Researcher: The target is a cupin type-2 domain-containing protein from Burkholderiales.

Target sequence: MTGLNERGFGAWNRIERETLTERIERQVVSGDALTMARLYLKKGAFVGTHSHPNEQLTYILEGRLLFRYGEHLEHEVEVGPGEILHLPANVPHNALCLEDAVDLDVFTPVRTDWLAPGGNRYFAGASAATSPTPVPSASR

Starting binder: SEEFKRRFLANYRRLMEEFSGYFRRHPEKLEEIIRELEVVQRFFREHGDDEEAMREFQEIYDEFM

Predicted starting complex, target first:
Amino acid sequence: MTGLNERGFGAWNRIERETLTERIERQVVSGDALTMARLYLKKGAFVGTHSHPNEQLTYILEGRLLFRYGEHLEHEVEVGPGEILHLPANVPHNALCLEDAVDLDVFTPVRTDWLAPGGNRYFAGASAATSPTPVPSASR
Amino acid sequence: SEEFKRRFLANYRRLMEEFSGYFRRHPEKLEEIIRELEVVQRFFREHGDDEEAMREFQEIYDEFM
Repeated sequence: MTGLNERGFGAWNRIERETLTERIERQVVSGDALTMARLYLKKGAFVGTHSHPNEQLTYILEGRLLFRYGEHLEHEVEVGPGEILHLPANVPHNALCLEDAVDLDVFTPVRTDWLAPGGNRYFAGASAATSPTPVPSASR
Repeated sequence: SEEFKRRFLANYRRLMEEFSGYFRRHPEKLEEIIRELEVVQRFFREHGDDEEAMREFQEIYDEFM
């Protein structure tokens, strides 16, 4: 597992930061059933509307993000330090970084798009939870 | 460059498409983004004399605000 030793121990400062866009970096750790991602977002960074089969818990360590979510994006909340947002599986959502942020996301099941062999496409592609370049959905 | 110009304007349009409701309720947040972010400052620095680019920037703002 990236960033963990054979006994399951590691530290975020030894995990590679992957550049997703000019304003977003990500670090990823996965176990057998869970994925944990630490995102670093600059003010004005955003993620376009998307969904994924993984249930998501988002915890903001620093900064502030605006989330819109729901089948019609009908819910809206600003999430700041120490605050948590739960996104059920397959719920559409987007996000806008209002203040430079550190965002910790936990997913279940594992984000397999991030673990595939040769899988830098999953870390850099337009799929699921974090798109470096927002991609319009097919319905838009 | 032309590639940066196109990416910036496409990204700005998507930002406004996704968040214009929020910006209409909180125009100061959009003003902060336009005034203070380095990528926006770079766009104006590199393309401020490009009449078509500046027109498109304004048209996006006017369409959503």

Modeller: All structures and outcomes here are computed predictions, not measurements.

Researcher: What happens with E to L at position 18 and L to Y at position 37 of the binder?

Modeller: The mutant ranks worse than the start, which remains our reference. Binder E18 hydrogen-bonds to target T49 and N94; leucine cannot, and leans on target F46 instead. Binder residue 37 trades target K43 for R23, G44 and A45, and the pose shifts. The lost hydrogen bonds are a plausible cost.

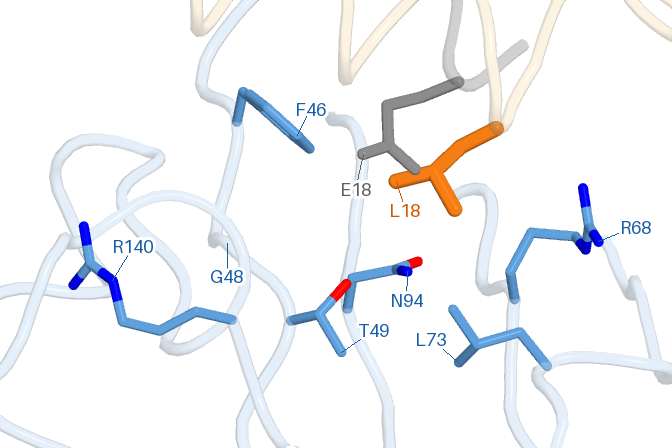
E to L at position 18, old side chain gray and new orange, with target residues including F46, T49 and N94 in blue. Dashes in these pictures mark polar contacts in a single prediction; the discussion ignores those that don't recur across predictions.

Researcher: And R to M at position 14 with L to R at position 15?

Modeller: Predicted affinity falls sharply. Both original residues rest against target F46, and the mutant has no reliable placement. Putting a charge where leucine covers that ring may be costly, but neither change is tested alone.

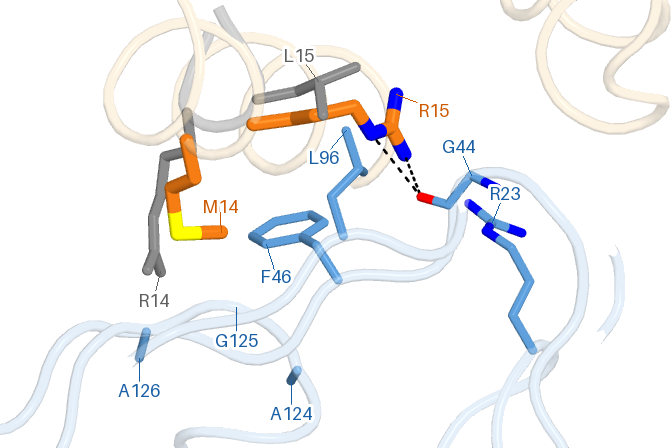
R to M at position 14 and L to R at position 15, near target F46 and L96.

Researcher: What about R to I at position 14 and E to K at position 18?

Modeller: That pair is computed to be highly unfavorable, leaving the binding mode uncertain. Lysine reverses the charge and cannot accept hydrogen bonds as glutamate can, which probably suits target T49 and N94 poorly.

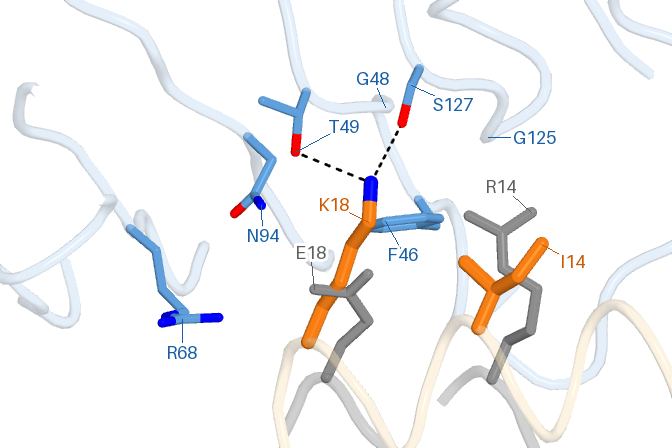
R to I at position 14 and E to K at position 18, near target F46, T49 and N94.

Researcher: How does F to Y at position 23 fare with L to Y at position 37?

Modeller: The modelled interaction gets weaker. Binder Y23 still meets target L96, and binder Y37 hydrogen-bonds to the target backbone at K43 and G44. But the binder shifts, separating its F19 from target L66 and breaking its Y22 hydrogen bond to target E78. Those losses may outweigh the gains.

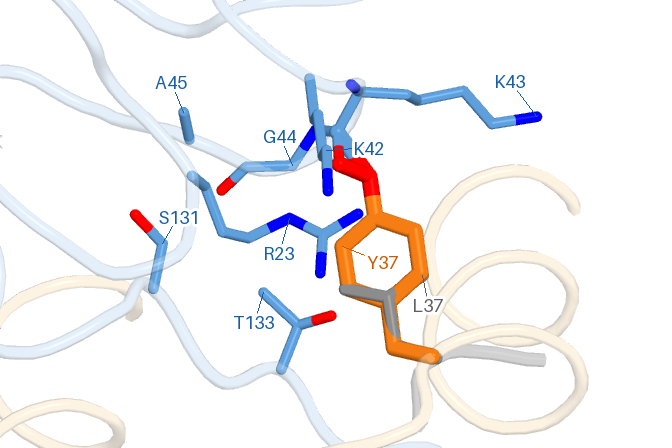
L to Y at position 37 near target R23, K43 and G44, with the old binder overlaid on the new pose.

Researcher: Take E to N at position 18 and I to Q at position 33.

Modeller: This ranks far worse, with no dependable pose. Asparagine may be too short for glutamate's hydrogen bonds, while glutamine puts a polar group where isoleucine lies against target G44.

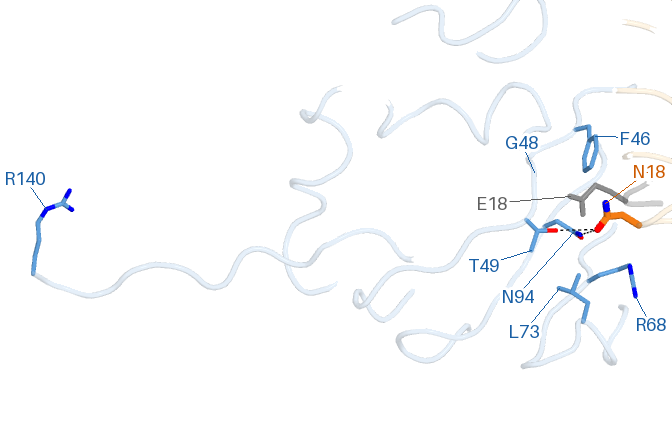
E to N at position 18, near target T49, R68 and N94.

Researcher: What comes of R to M at position 7 and E to W at position 32?

Modeller: They are predicted to destabilize the complex. Binder R7 loses its salt bridge to target E22, and methionine only grazes target P136. Tryptophan lies against target K43, but the pose shifts and that lysine loses its salt bridges to both binder E32 and E36. Losing charge pairing is a likely cause.

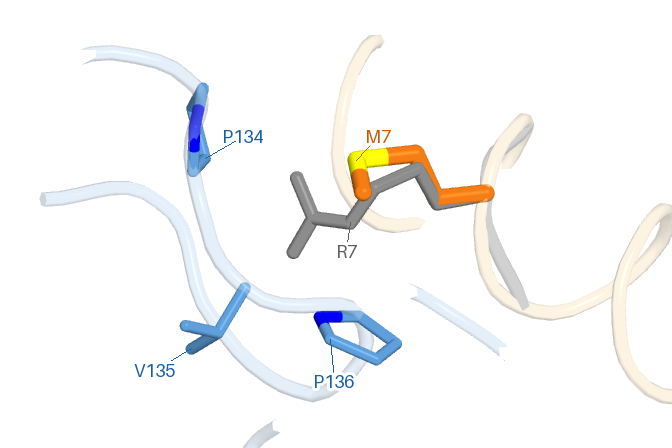
R to M at position 7 near target P134, V135 and P136, with the old binder overlaid on the new pose.

Researcher: And E to Q at position 18 with F to Q at position 19?

Modeller: The modelled interaction gets much weaker, and the binder cannot be placed with confidence. Its F19 normally nestles among target F46, L66, R68, N94, A95 and L96. Glutamine probably fills that largely nonpolar site poorly, though neutralizing binder E18 may also matter.

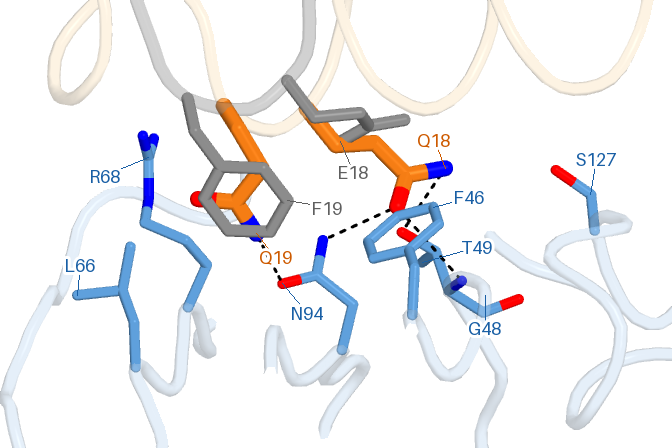
E to Q at position 18 and F to Q at position 19, near target F46, T49, L66 and N94.

Researcher: How about Y to F at position 22 and F to M at position 23?

Modeller: Predicted affinity drops steeply. There is no trustworthy pose, but phenylalanine lacks the hydroxyl that binder Y22 offers target E78, and methionine replaces a ring touching target L96. Either loss could be responsible.

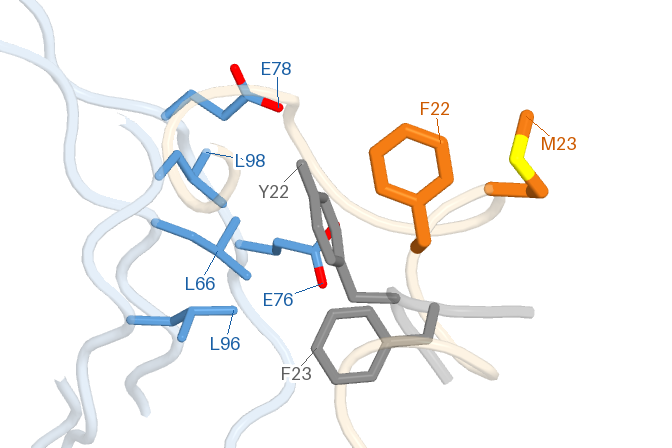
Y to F at position 22 and F to M at position 23, overlaid on the earlier pose near target E78 and L96.

Researcher: What about V to D at position 39 and R to E at position 45?

Modeller: The mutant ranks better and becomes the reference. Valine hardly reaches target E22 and R23, whereas aspartate forms a salt bridge with R23, despite the nearby negative E22. Binder I33 also gains contact with target L96. Binder residue 45 has no lasting contact either way, so the new bridge is the likelier explanation, though unproven.

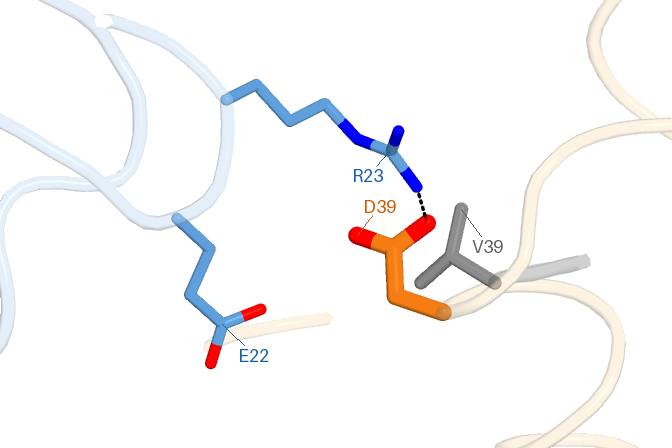
V to D at position 39, beside target E22 and R23.

Researcher: Consider F to R at position 19 and L to N at position 37.

Modeller: Together they are computed to be strongly unfavorable, and no clear pose emerges. Binder L37 touches target R23 and G44 in the reference, but I would suspect the arginine, which puts a charge in place of the well-surrounded F19 ring.

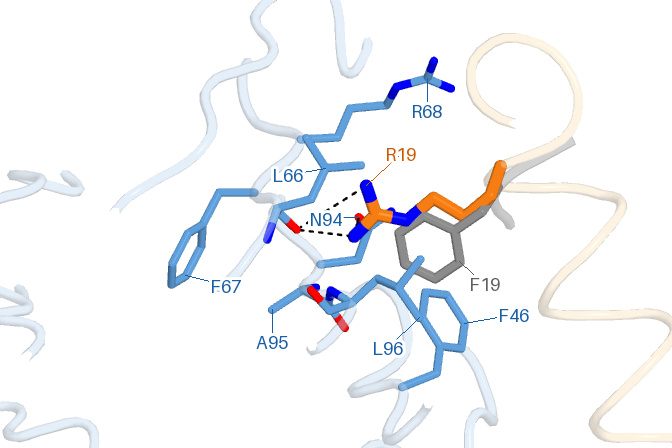
F to R at position 19, among target F46, L66, R68 and L96.

Researcher: And R to I at position 14 with F to Y at position 19?

Modeller: This ranks far worse. Isoleucine keeps contact with target F46, and tyrosine adds hydrogen bonds to target N94 and the backbone of A95 and L96. However, the ring leaves target L66, and binder E18 loses target G48 and its bond to the T49 backbone. Accommodating the hydroxyl may disturb the neighboring fit.

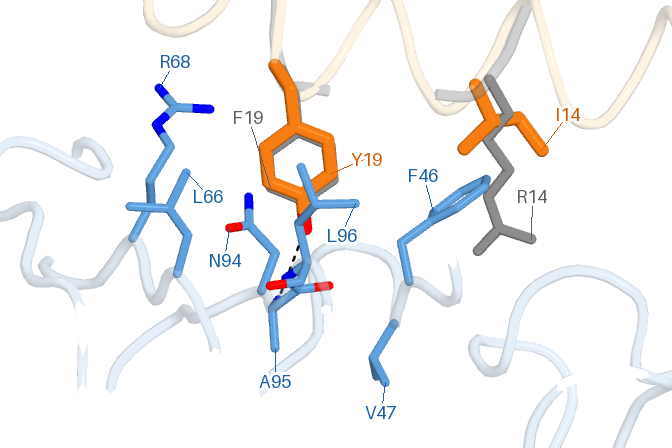
R to I at position 14 and F to Y at position 19, near target F46, N94, A95 and L96.

Researcher: What does L to N at position 37 do alongside E to D at position 38?

Modeller: Predicted affinity rises, and both changes join the reference. In the binder's loop, asparagine swaps leucine's contacts for a hydrogen bond to the target K43 backbone. Binder N11 gains contact with target F46, and binder I33 with target K43; position 38 has no steady partner before or after. Since asparagine is tolerated here, arginine at position 19 looks more responsible for the earlier drop.

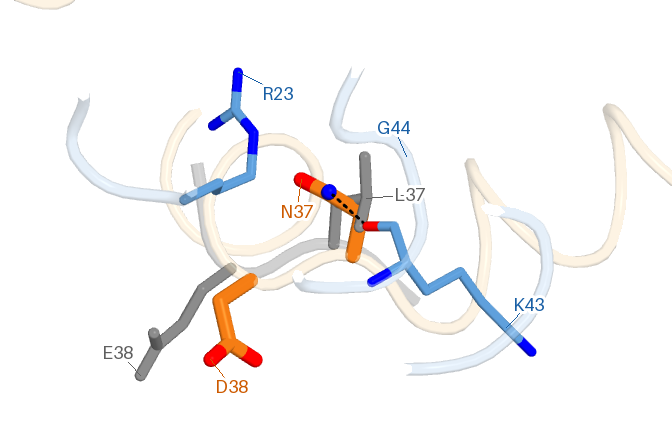
L to N at position 37 and E to D at position 38, near target R23, K43 and G44.

Researcher: How about R to N at position 14 and E to G at position 18?

Modeller: The modelled interaction weakens. Asparagine still touches target F46 and bonds to the target backbone at G125 and A126 instead of Y122. Glycine keeps the backbone hydrogen bond to target R68 but loses target G48, T49 and N94, probably the main cost. Binder N37 also loses its hydrogen bond.

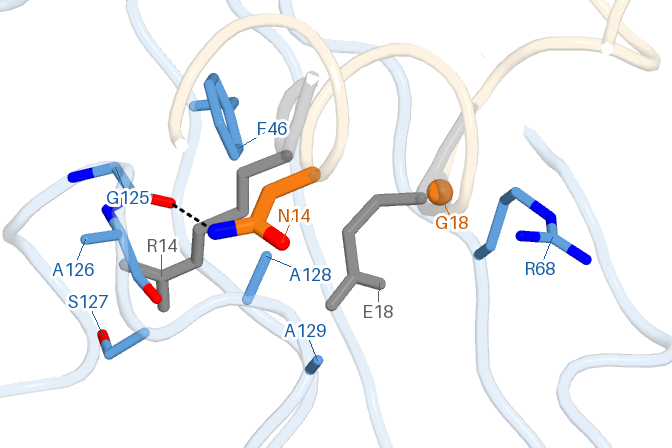
R to N at position 14 and E to G at position 18, near target F46, R68, G125 and A126.

Researcher: And Y to K at position 22 with N to M at position 37?

Modeller: They are predicted to destabilize the complex greatly, leaving its geometry unresolved. Lysine could in principle pair with target E78, but lacks the ring that covers target L66 and L98. Methionine also removes the loop's hydrogen-bonding amide.

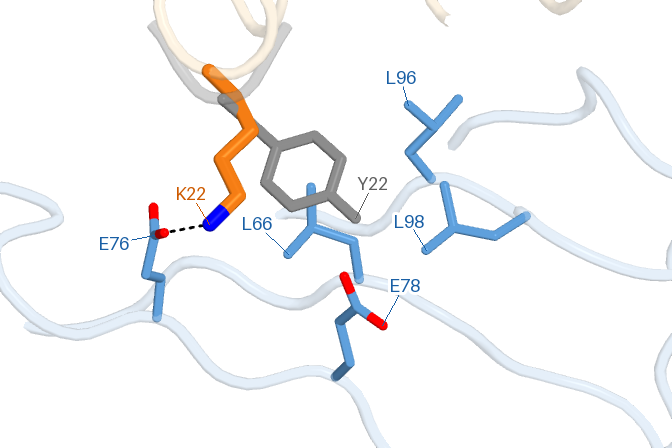
Y to K at position 22, near target L66, E78 and L98.

Researcher: What follows from R to E at position 7 and Y to F at position 12?

Modeller: The modelled interaction gets stronger, making this the reference. The contacts don't explain it: the salt bridge to target E22 disappears, binder N11 leaves target F46, and neither new residue steadily touches the target.

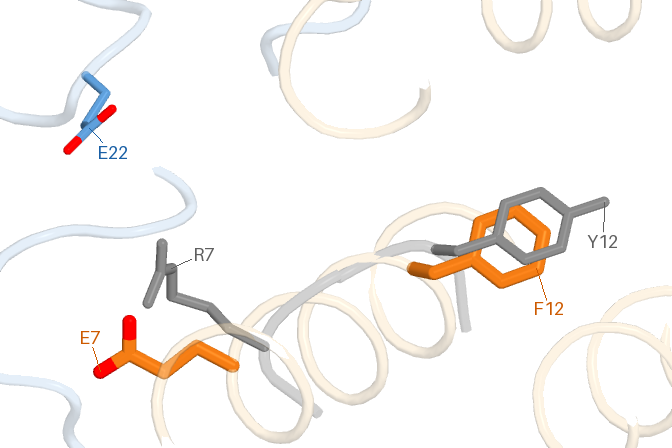
R to E at position 7 and Y to F at position 12, with target E22.

Researcher: Take A to K at position 10 and E to D at position 36.

Modeller: Predicted affinity is about unchanged, so the reference stays. Binder position 10 makes no persistent contact with either side chain. The shorter aspartate keeps the salt bridge to target K43, although binder E32 loses its own.

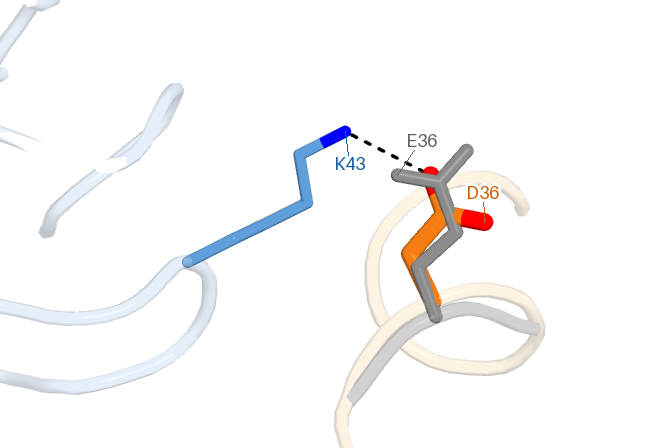
E to D at position 36, beside target K43.

Researcher: What about R to S at position 14 and Y to H at position 22?

Modeller: The mutant ranks far worse. Serine still meets target F46. Histidine keeps target L66, but loses L98 and hydrogen-bonds to E76 instead of E78. Tyrosine's reach may be important, though shortening binder residue 14 could contribute.

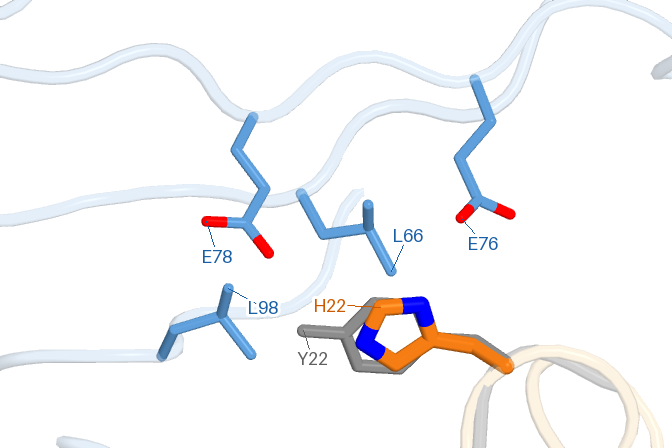
Y to H at position 22, near target L66, E76, E78 and L98.

Researcher: And K to R at position 29 with V to F at position 40?

Modeller: The pair is computed to be favorable and is kept. Lysine has no stable partner, whereas arginine forms salt bridges with target E78 and E99 and lies against L98, despite the target's positive R64 nearby. Its broad charged group plausibly suits those acids. Binder position 40 makes no regular contact, but an indirect contribution remains possible.

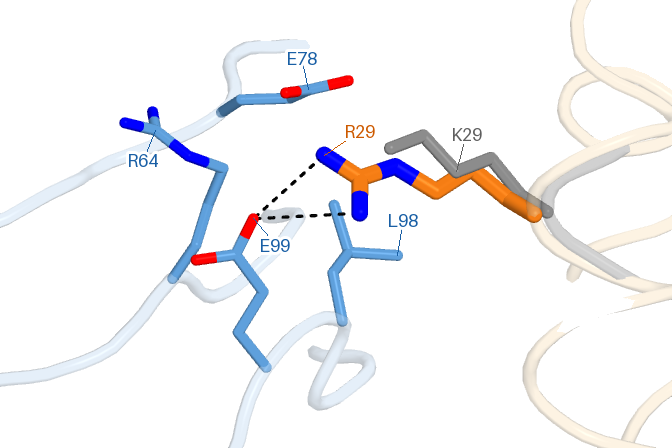
K to R at position 29, near target R64, E78, L98 and E99.

Researcher: Which design is best overall?

Modeller: That last mutant, which ranks far better than the start. It carries the new residues E7, F12, R29, N37, D38, D39, F40 and E45.

Final binder: SEEFKREFLANFRRLMEEFSGYFRRHPERLEEIIRENDDFQRFFEEHGDDEEAMREFQEIYDEFM

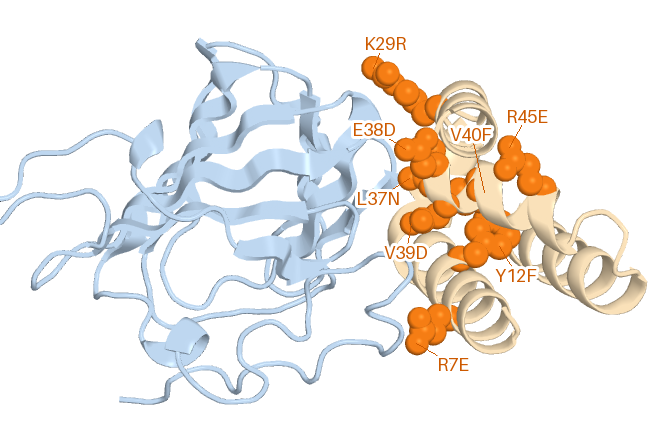
The final complex, target pale blue and binder pale orange, with side chains that differ from the start as orange spheres.

Researcher: What does this target want from a binder?

Modeller: The predictions favor a first helix with glutamate at position 18 for target T49 and N94, phenylalanine at 19 for the site between target F46, L66 and L96, and tyrosine at 22 for target L66, L98 and E78. Binder R14 and L15 cover target F46, while binder F23 and I33 give target L96 nonpolar partners.

Around that core, they favor complementary polar groups: binder R25 for target E76, arginine at 29 for target E78 and E99, acids at 32 and 36 for target K43, asparagine at 37 for that lysine's backbone, and aspartate at 39 for target R23.

They disfavor replacing binder R14, E18, F19 or Y22, even with similar residues, and putting tyrosine at 37. Because the changes come in pairs, each preference for a single position is an inference.